Biochemist: What is the target?

Structural biologist: A DinB-like domain-containing protein from Chloroflexota. Its site combines helices, loops and strands, with aromatic and aliphatic side chains among charged ones.

Biochemist: The target sequence is: MDFSIHSINDYHIHFTQEALNQVADSIEKLTLEEMHFRLHETSNSIAWDAWHIFRTVDNLIHFLFERDAPVWIQQNLWEKWNLPRIDQGTEMTPAEAYAMQFPPGEQLAQYGRDVLTAVIPRIEKMTEDYLQVEQHVFPWGNQTRLFVMGKVVTHSSKHLGYAAAAIGSLGREAPSF

The starting design, a 67-residue minibinder, is: MRSEKEREARKLIDLLKNLLDRLKEDEKLDYLADVAESLIKKAENFFSEDFADEVRDFIEDVIEKLK

Structure prediction before any mutation:
């Protein structure tokens, strides 16, 4: 794959793809027990961080920008896995987050890959005018879609870091970058 | 004695309830209806200027989508 970055759209695709693929590749190898491992008693699980990354990207690009149903909804994954239909985790209490029961890593990884497949063509088509549209987005306030795309990249990488630290503590090979 | 903020919150809740009625008439709009219900519930328990902006954006976007 050519890693040439010549536009803001190429930039967003490259780094979103990097973060989501690294999360997906890392979790698909984990046992179900390891998916629910929490590095500290006040940390979310590896699976929670992965789910949160995928749900956030899915929601921001599909629902926030276009009010389209996310992949999460189109594939009925919330029902299949008995997980929240709307909540992506941002305002979730620790008690709610710690109680979540996630699917096996291979299945959750495939959701992340499906999100990536769905969002890449949308990102490719974003014009300058499209990116300058302002929308209110919790918790960041009124922001351009360009700002939100920056969060798509940075937020995904942040939670990847949390997951990678927990994976490494298990003695597994964690994502390097 | 009510603030302008509280009066605006009630206006937005009323708009959401009217919108929800329309959204419930089409199963293709089920997700939007569920989001509207979630926003109504949140507004009844807590309301801020940032949340009001979120609700306004949702209402405007959905009305445009329904045209």
């Amino acid at each position: 794959m050519d890693f040439s970055i010549h536009s803001i759209n190429d930039y967003h695709i490259h780094f979103t793809q990097e973060a989501l693929n690294q999360v997906a590749d890392s979790i698909e190898k984990l046992t179900l027990e390891e998916m629910h491992f929490r590095l500290h008693e006040t940390s979310n699980s590896i699976a929670w961080d992965a789910w949160h990354i995928f749900r956030t990207v899915d929601n921001l690009i599909h629902f926030l920008f276009e009010r389209d149903a996310p992949v999460w909804i189109q594939q009925n994954l919330w029902e299949k896995w008995n997980l929240p239909r709307i909540d992506q985790g941002t305002e979730m209490t620790p008690a709610e987050a710690y109680a979540m029961q996630f699917p096996p890593g291979e299945q959750l990884a495939q959701y992340g890959r499906d999100v990536l497949t769905a969002v890449i063509p949308r990102i490719e088509k974003m014009t300058e005018d499209y990116l300058q549209v302002e929308q209110h987005v919790f918790p960041w306030g009124n922001q351009t879609r360009l700002f939100v795309m920056g969060k798509v990249v940075t937020h995904s990488s942040k939670h990847l870091g949390y997951a990678a630290a927990a994976i490494g503590s298990l003695g597994r090979e964690a994502p390097s970058f | 004695m009510r603030s302008e903020k509280e009066r605006e919150a009630r206006k937005l809740i009323d708009l959401l309830k009217n919108l929800l009625d329309r959204l419930k008439e089409d199963e293709k709009l089920d997700y939007l209806a569920d989001v509207a219900e979630s926003l109504i519930k949140k507004a009844e328990n807590f309301f801020s200027e940032d949340f009001a902006d979120e609700v306004r954006d949702f209402i405007e976007d959905v009305i445009e989508k329904l045209k």

Structural biologist: The structures and all effects on binding come from a computer model's assessment of the interface, not from measurement.

Biochemist: Round one is L32K/D50A/E54T. What happens?

Structural biologist: Binder Leu32, in helix 2, rests against target Phe63. In helix 3, Asp50 and Glu54 touch target His136, Asp50 also through a backbone hydrogen bond. The variant is a far poorer predicted binder, with no reliable pose. A charge beside Phe63 may be costly, but the substitutions cannot be separated.

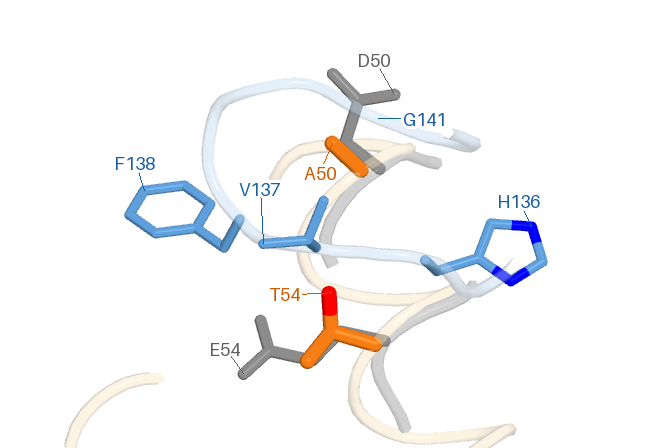
E54T and D50A near target His136 and Phe138, with old side chains gray, new ones orange and target residues blue. Each close-up shows one of several predicted models, with close polar atoms joined by dashes; only those that persist from model to model count as bonds in the text.

Biochemist: What about K42R/F58D?

Structural biologist: Lys42 in helix 2 forms a salt bridge with target Glu91, and Phe58 in helix 3 lies against target Phe63 and Arg67. The pair is predicted to diminish binding greatly. No dependable complex emerges, plausibly because a small, charged aspartate cannot replace aromatic packing.

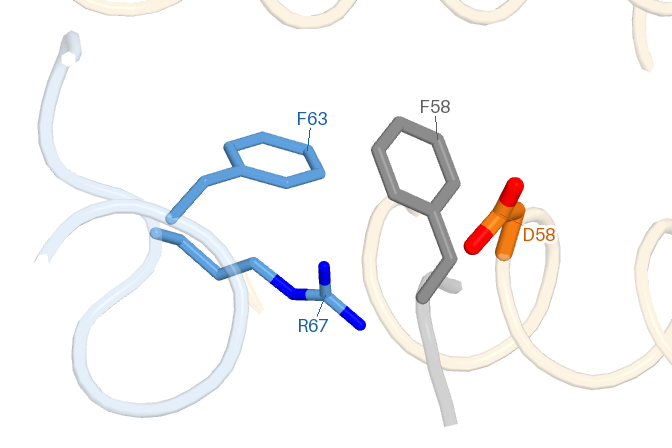
F58D beside target Phe63 and Arg67.

Biochemist: And Y31M/F58D?

Structural biologist: Phe58 changes along with helix 2's Tyr31, which covers target Phe63, Pro70 and Ile73. This is far inferior by the score, and its placement is uncertain. Removing both rings probably undermines the packing around Phe63.

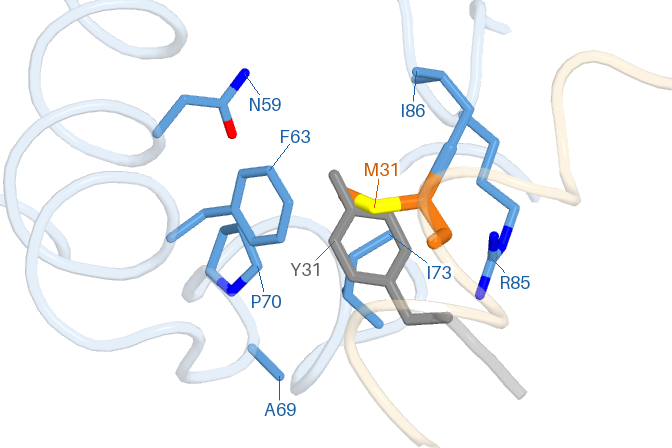
Y31M among target Phe63, Pro70 and Ile73.

Biochemist: How does F58K/D61E/K65L fare?

Structural biologist: Beyond Phe58 on helix 3, Asp61 pairs with target Arg67, while Lys65 touches Arg67 and pairs with target Asp68. The set is predicted to be very harmful. No trustworthy pose remains, though losing both a ring and a charge pair could explain the result.

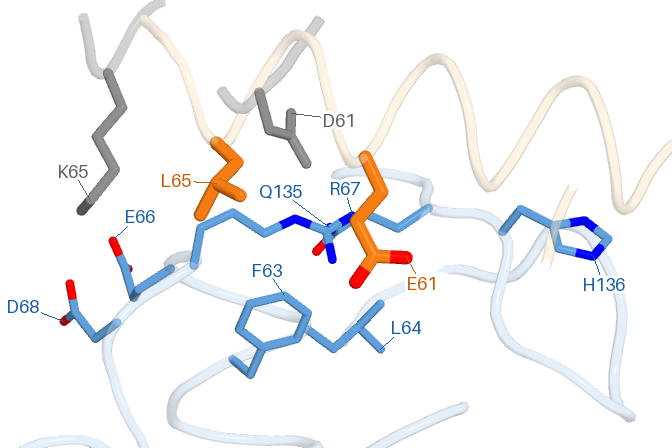
K65L and D61E near target Arg67 and Asp68, with the variant overlaid on the earlier pose.

Biochemist: What does Y31W/D57E do?

Structural biologist: Tyr31 sits on the target's Phe63 patch, and Asp57 in helix 3 hydrogen-bonds to the backbone of target His136. The pair is predicted to boost binding greatly and becomes the working design. Trp31 keeps the tyrosine's partners and adds target Asp68 and Ala69. Glu57 keeps the hydrogen bond and reaches target Gln135. Binder Asp53 gains a hydrogen bond to His136 as Asp50 loses its hold there. A broader ring and a longer acid probably fit more closely, though their shares are unresolved.

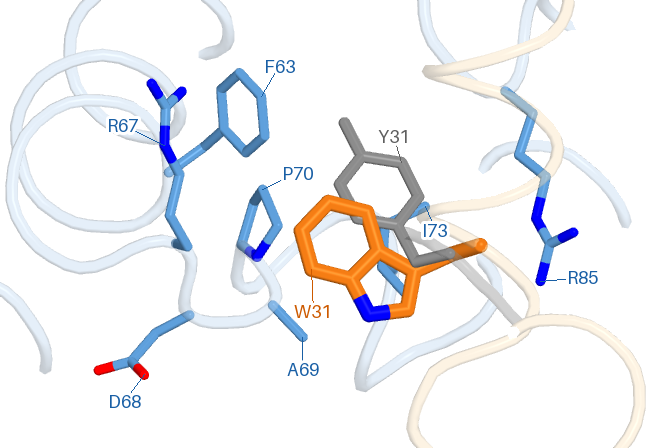
Y31W with target Phe63, Asp68, Ala69, Pro70 and Ile73.

Biochemist: On that background, what about E54D/E57I/K65R?

Structural biologist: Glu54 only grazes target His136 and Phe138, Glu57 holds the His136 backbone, and Lys65 pairs with Asp68. The combination is predicted to impair binding severely. Asp54 bridges to target Arg67 and Arg65 bonds to its backbone, but Ile57 hardly reaches the target and binder Asp61 loses its salt bridge. Isoleucine's side chain cannot hydrogen-bond, which likely contributes.

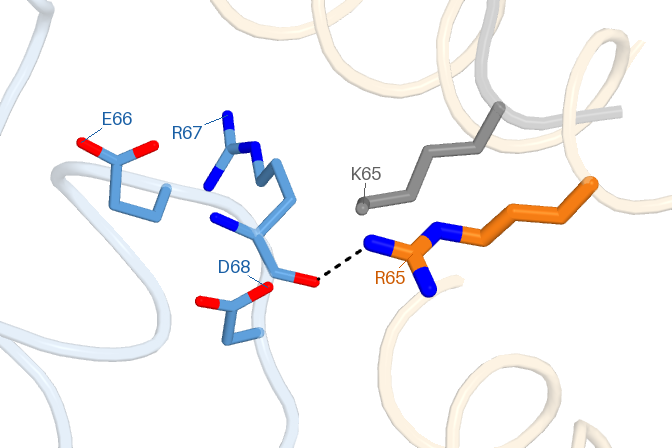
K65R near target Glu66, Arg67 and Asp68.

Biochemist: And D61P/K65I?

Structural biologist: These replace the binder's charged partners for target Arg67 and Asp68. The result is a much poorer predicted binder. Pro61 still touches Arg67, Ile65 finds no stable contact, and both salt bridges disappear. Proline may also distort helix 3.

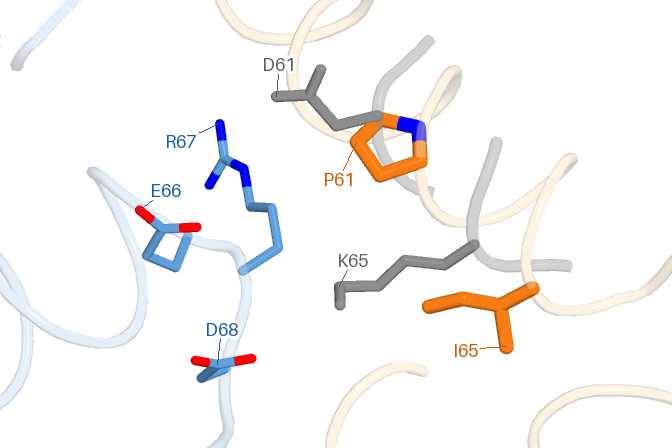
K65I and D61P by target Arg67 and Asp68.

Biochemist: Round eight is L32Y/V35R/E57R. How does it compare?

Structural biologist: On helix 2, Leu32 meets target Phe63, and Val35 meets target Phe63 and Ile86. Glu57 bonds to His136. By the score, the variant is far inferior to the working design. It has no convincing pose, perhaps because arginine puts bulk and charge into a snug nonpolar spot at 35.

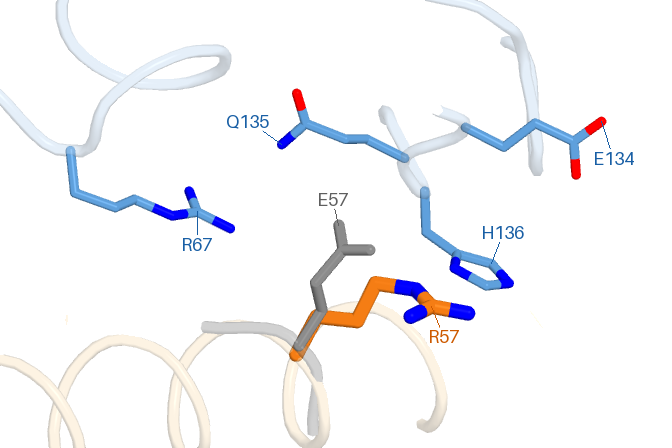
E57R near target Gln135 and His136, with the variant overlaid on the earlier pose.

Biochemist: What comes of D34G/D50F/E54P?

Structural biologist: Asp34 in helix 2 pairs with target Arg85 and touches Ile86, while Asp50 and Glu54 skim His136. These substitutions are predicted to diminish binding sharply. Phe50 meets target Gly141 and Pro54 meets His136, but salt bridges from binder positions 34, 42 and 65 vanish. Glycine and proline may destabilize their helices.

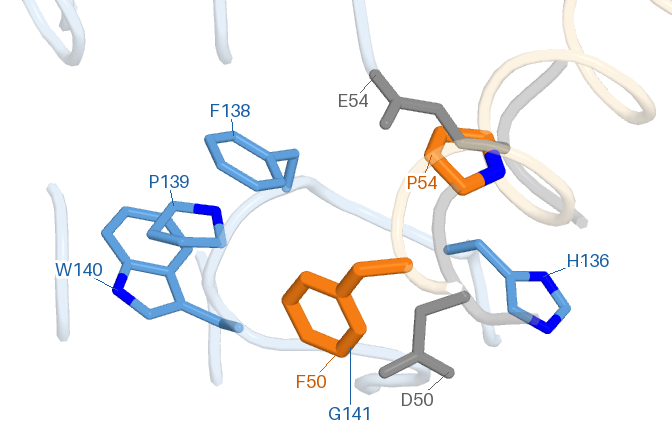
D50F and E54P near target His136, Phe138 and Gly141.

Biochemist: And D50N/D53N?

Structural biologist: Asp50 brushes target His136 and Gly141, and Asp53, also in helix 3, hydrogen-bonds to His136. The pair is predicted to be harmless, with no real gain, so it is not kept. Asn50 skims the target from Val137 to Asn142, and Asn53 touches His136 without the bond. Binder Phe46 and Glu54 pick up target Phe138. Neither negative charge seems essential.

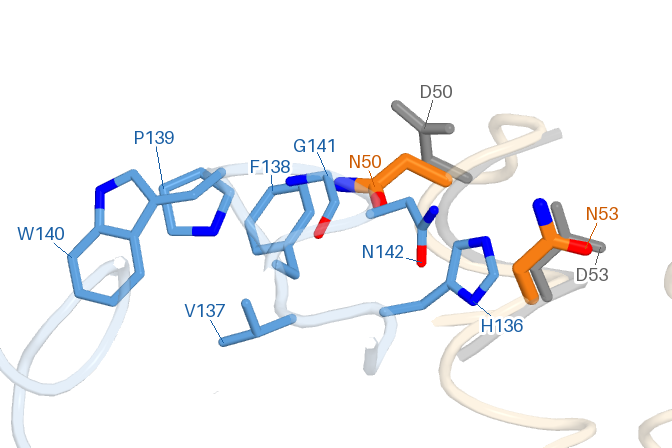
D50N and D53N along target His136 through Asn142.

Biochemist: What about D30N/D61P?

Structural biologist: Asp30 in helix 2 pairs with target Arg85, as Asp61 does with Arg67. This change is predicted to be very harmful. Asn30 retains a hydrogen bond and Pro61 some packing, but neither offers a charge. Lost salt bridges and helix strain are both plausible causes.

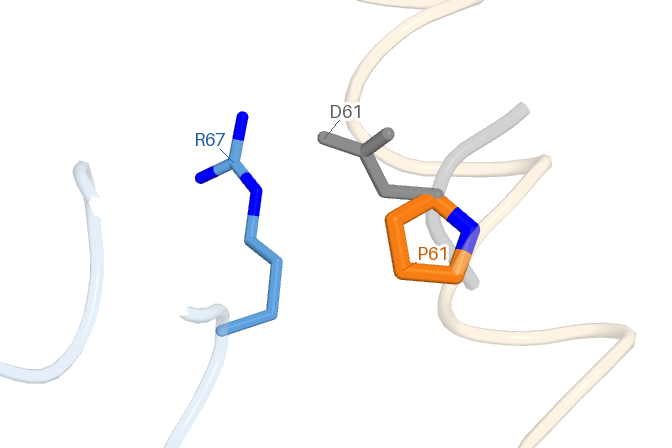
D61P beside target Arg67.

Biochemist: How does V35L/S38Q do?

Structural biologist: Val35 contacts target Phe63 and Ile86, while Ser38, a turn along helix 2, has no consistent partner. The variant is a far poorer predicted binder. Leu35 keeps both contacts and Gln38 reaches Ile86, so the contacts do not explain the drop.

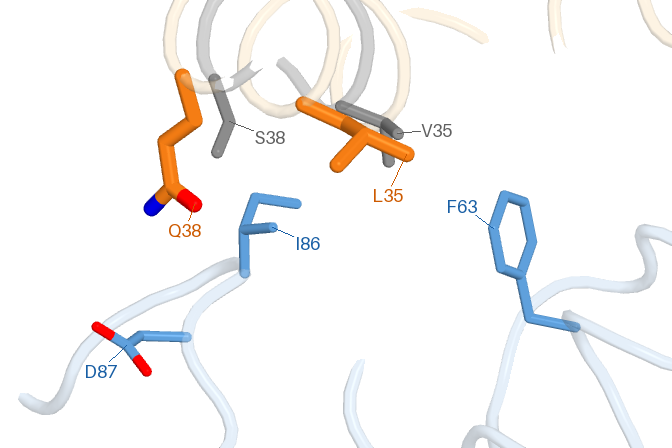
V35L and S38Q near target Phe63 and Ile86.

Biochemist: And K42E/E57R/F58L?

Structural biologist: Lys42 pairs with target Glu91, Glu57 bonds to His136, and Phe58 lies on Phe63 and Arg67. The trio is predicted to impair binding greatly. Glu42 and Leu58 make only glancing contact, Arg57 has none that lasts, and binder Asp53 leaves His136. The charge reversals and the smaller hydrophobe could all contribute.

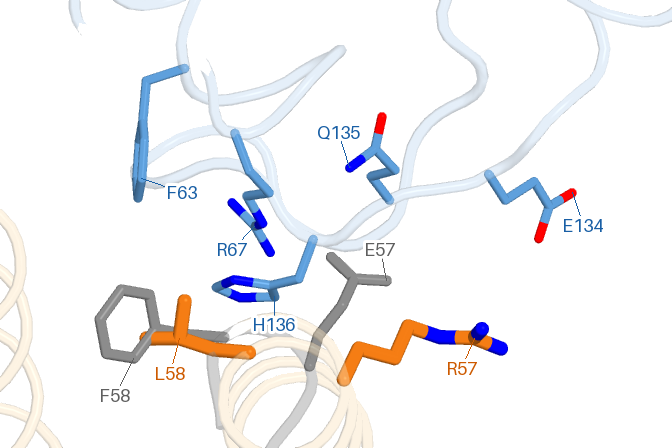
E57R and F58L with target Phe63, Arg67 and His136.

Biochemist: What happens with W31Y/D53R?

Structural biologist: Trp31 spans the patch around target Phe63 and Pro70, and Asp53 bonds to His136. The variant is inferior by the score. Tyr31 gains target Ile86 but loses Asp68, Arg53 touches His136 without bonding, and binder Leu32 slips off Phe63. Since round ten tolerates losing that bond, the smaller ring is a reasonable suspect, though arginine may carry its own cost.

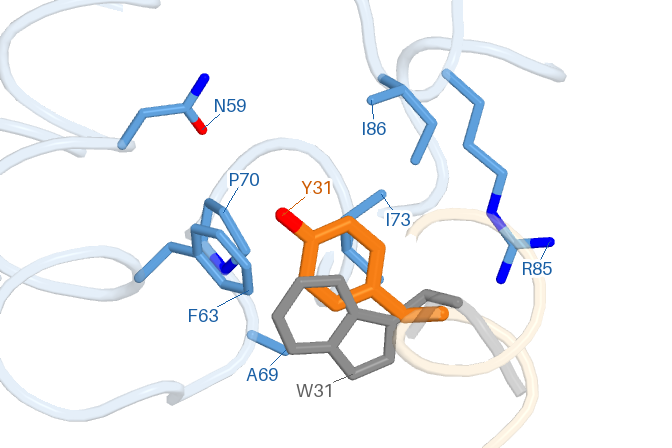
W31Y among target Phe63, Pro70, Ile73 and Ile86.

Biochemist: And D34E/D53N/K65Q?

Structural biologist: The old residues engage target Arg85, His136 and Asp68, respectively. Predicted binding is about unchanged, and the working design stays. Glu34 preserves the salt bridge, Asn53 remains against His136, and Gln65 bonds to the backbone of target Glu66. New contacts from binder Phe46 and Glu54 to Phe138 may offset the lost Asp68 pairing.

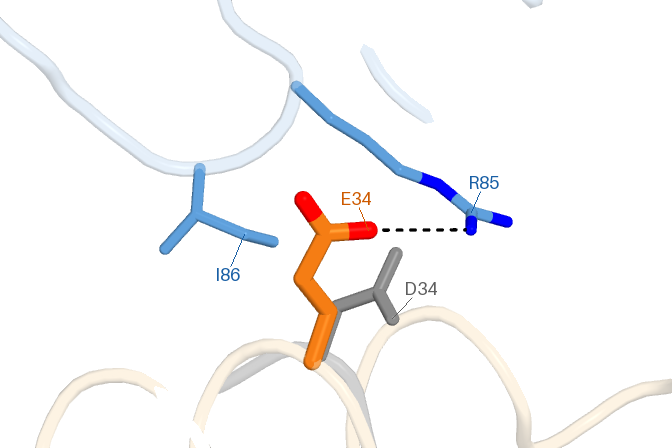
D34E beside target Arg85 and Ile86.

Biochemist: What does D34L/F58L give?

Structural biologist: Asp34 pairs with target Arg85, and Phe58 covers Phe63 and Arg67. The substitutions are predicted to diminish binding greatly. Leu34 touches Arg85 and makes a backbone hydrogen bond, and Leu58 keeps its neighbors. However, Arg85 loses its salt bridges to binder positions 30 and 34, and Trp31 leaves Pro70. Leucine probably substitutes poorly for the charge, the ring or both.

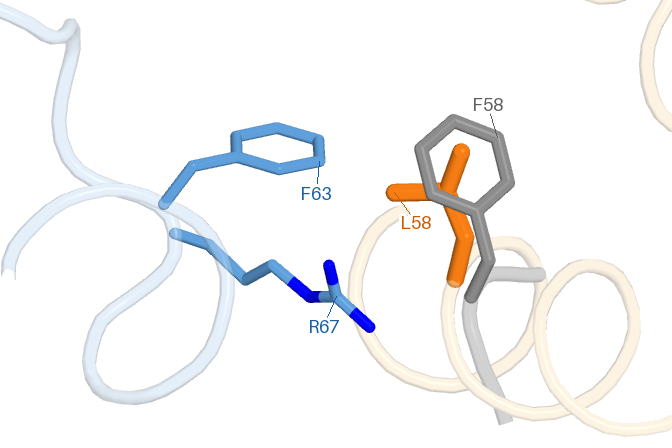
F58L against target Phe63 and Arg67.

Biochemist: How about A52L/D53N/E54F?

Structural biologist: On helix 3, Ala52 has no regular target contact, Asp53 bonds to His136, and Glu54 grazes His136 and Phe138. This set is predicted to improve binding and joins the working design. Leu52 stays off the interface and Asn53 still touches His136. Phe54 settles against His136 and Phe138, and binder Phe46 and Phe51 also meet Phe138. That aromatic cluster is the likeliest reason, although no variant isolates E54F.

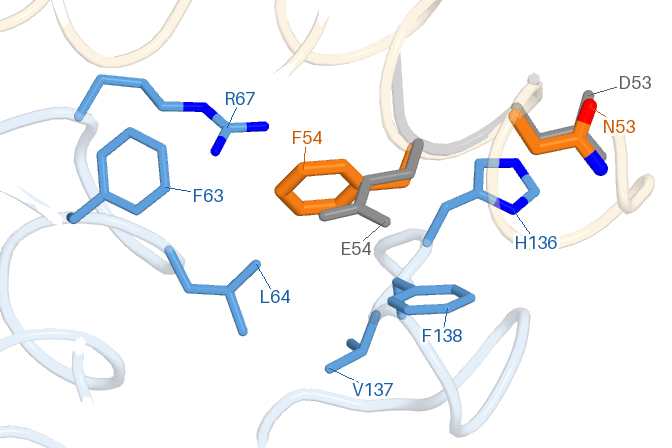
E54F and D53N near target His136 and Phe138.

Biochemist: And from there, S38K/D50N/R56K?

Structural biologist: Ser38 and helix 3's Arg56 lack lasting target contacts, while Asp50 now rests on target Gly141. The variant is about equal by the score and is not carried forward. Lys38 reaches target Ile86, and Lys56 stays unengaged. Asn50 touches Phe138 and bonds to the backbone of target Pro139 and Gly141. Such bonds may merely replace those made with water.

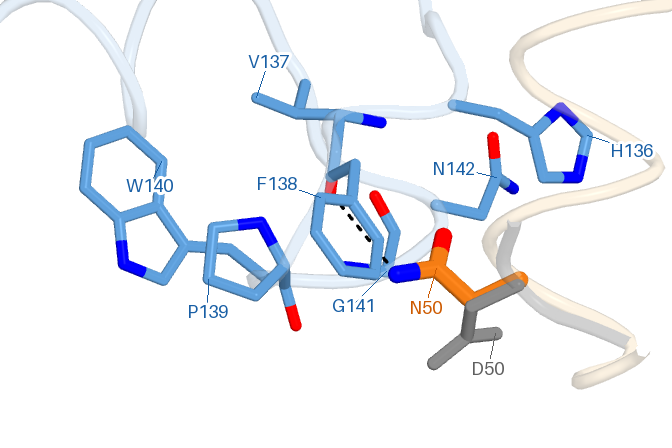
D50N beside target Phe138, Pro139 and Gly141.

Biochemist: Which design is best overall?

Structural biologist: The one carrying Y31W/A52L/D53N/E54F/D57E, a far better predicted binder than the start, with a confidently modelled interface. Its sequence is: MRSEKEREARKLIDLLKNLLDRLKEDEKLDWLADVAESLIKKAENFFSEDFLNFVREFIEDVIEKLK

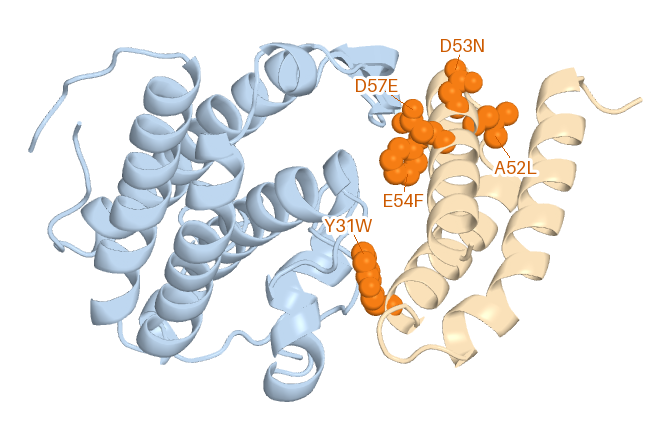
The whole final complex, with the target pale blue, the binder pale orange and side chains that differ from the start as orange spheres.

Biochemist: So what does this target want from a binder?

Structural biologist: The predictions favor aromatic packing in two areas. Binder Trp31 and Phe58, supported by Leu32 and Val35, gather around target Phe63. Binder Phe54, with Phe46 and Phe51, meets target Phe138.

Around those areas, they favor matched polar groups: acids at 30 and 34 for target Arg85, Asp61 for target Arg67, Lys42 for target Glu91, and Glu57 for the backbone of target His136. In the combinations tried, asparagine is tolerated at 50 and 53, glutamate at 34 and glutamine at 65.

They disfavor variants that replace Phe58, shrink Trp31, enlarge Val35, put isoleucine or arginine at 57, or bring proline or glycine into the interface helices. Every round combines substitutions, so these preferences for individual positions remain inferences.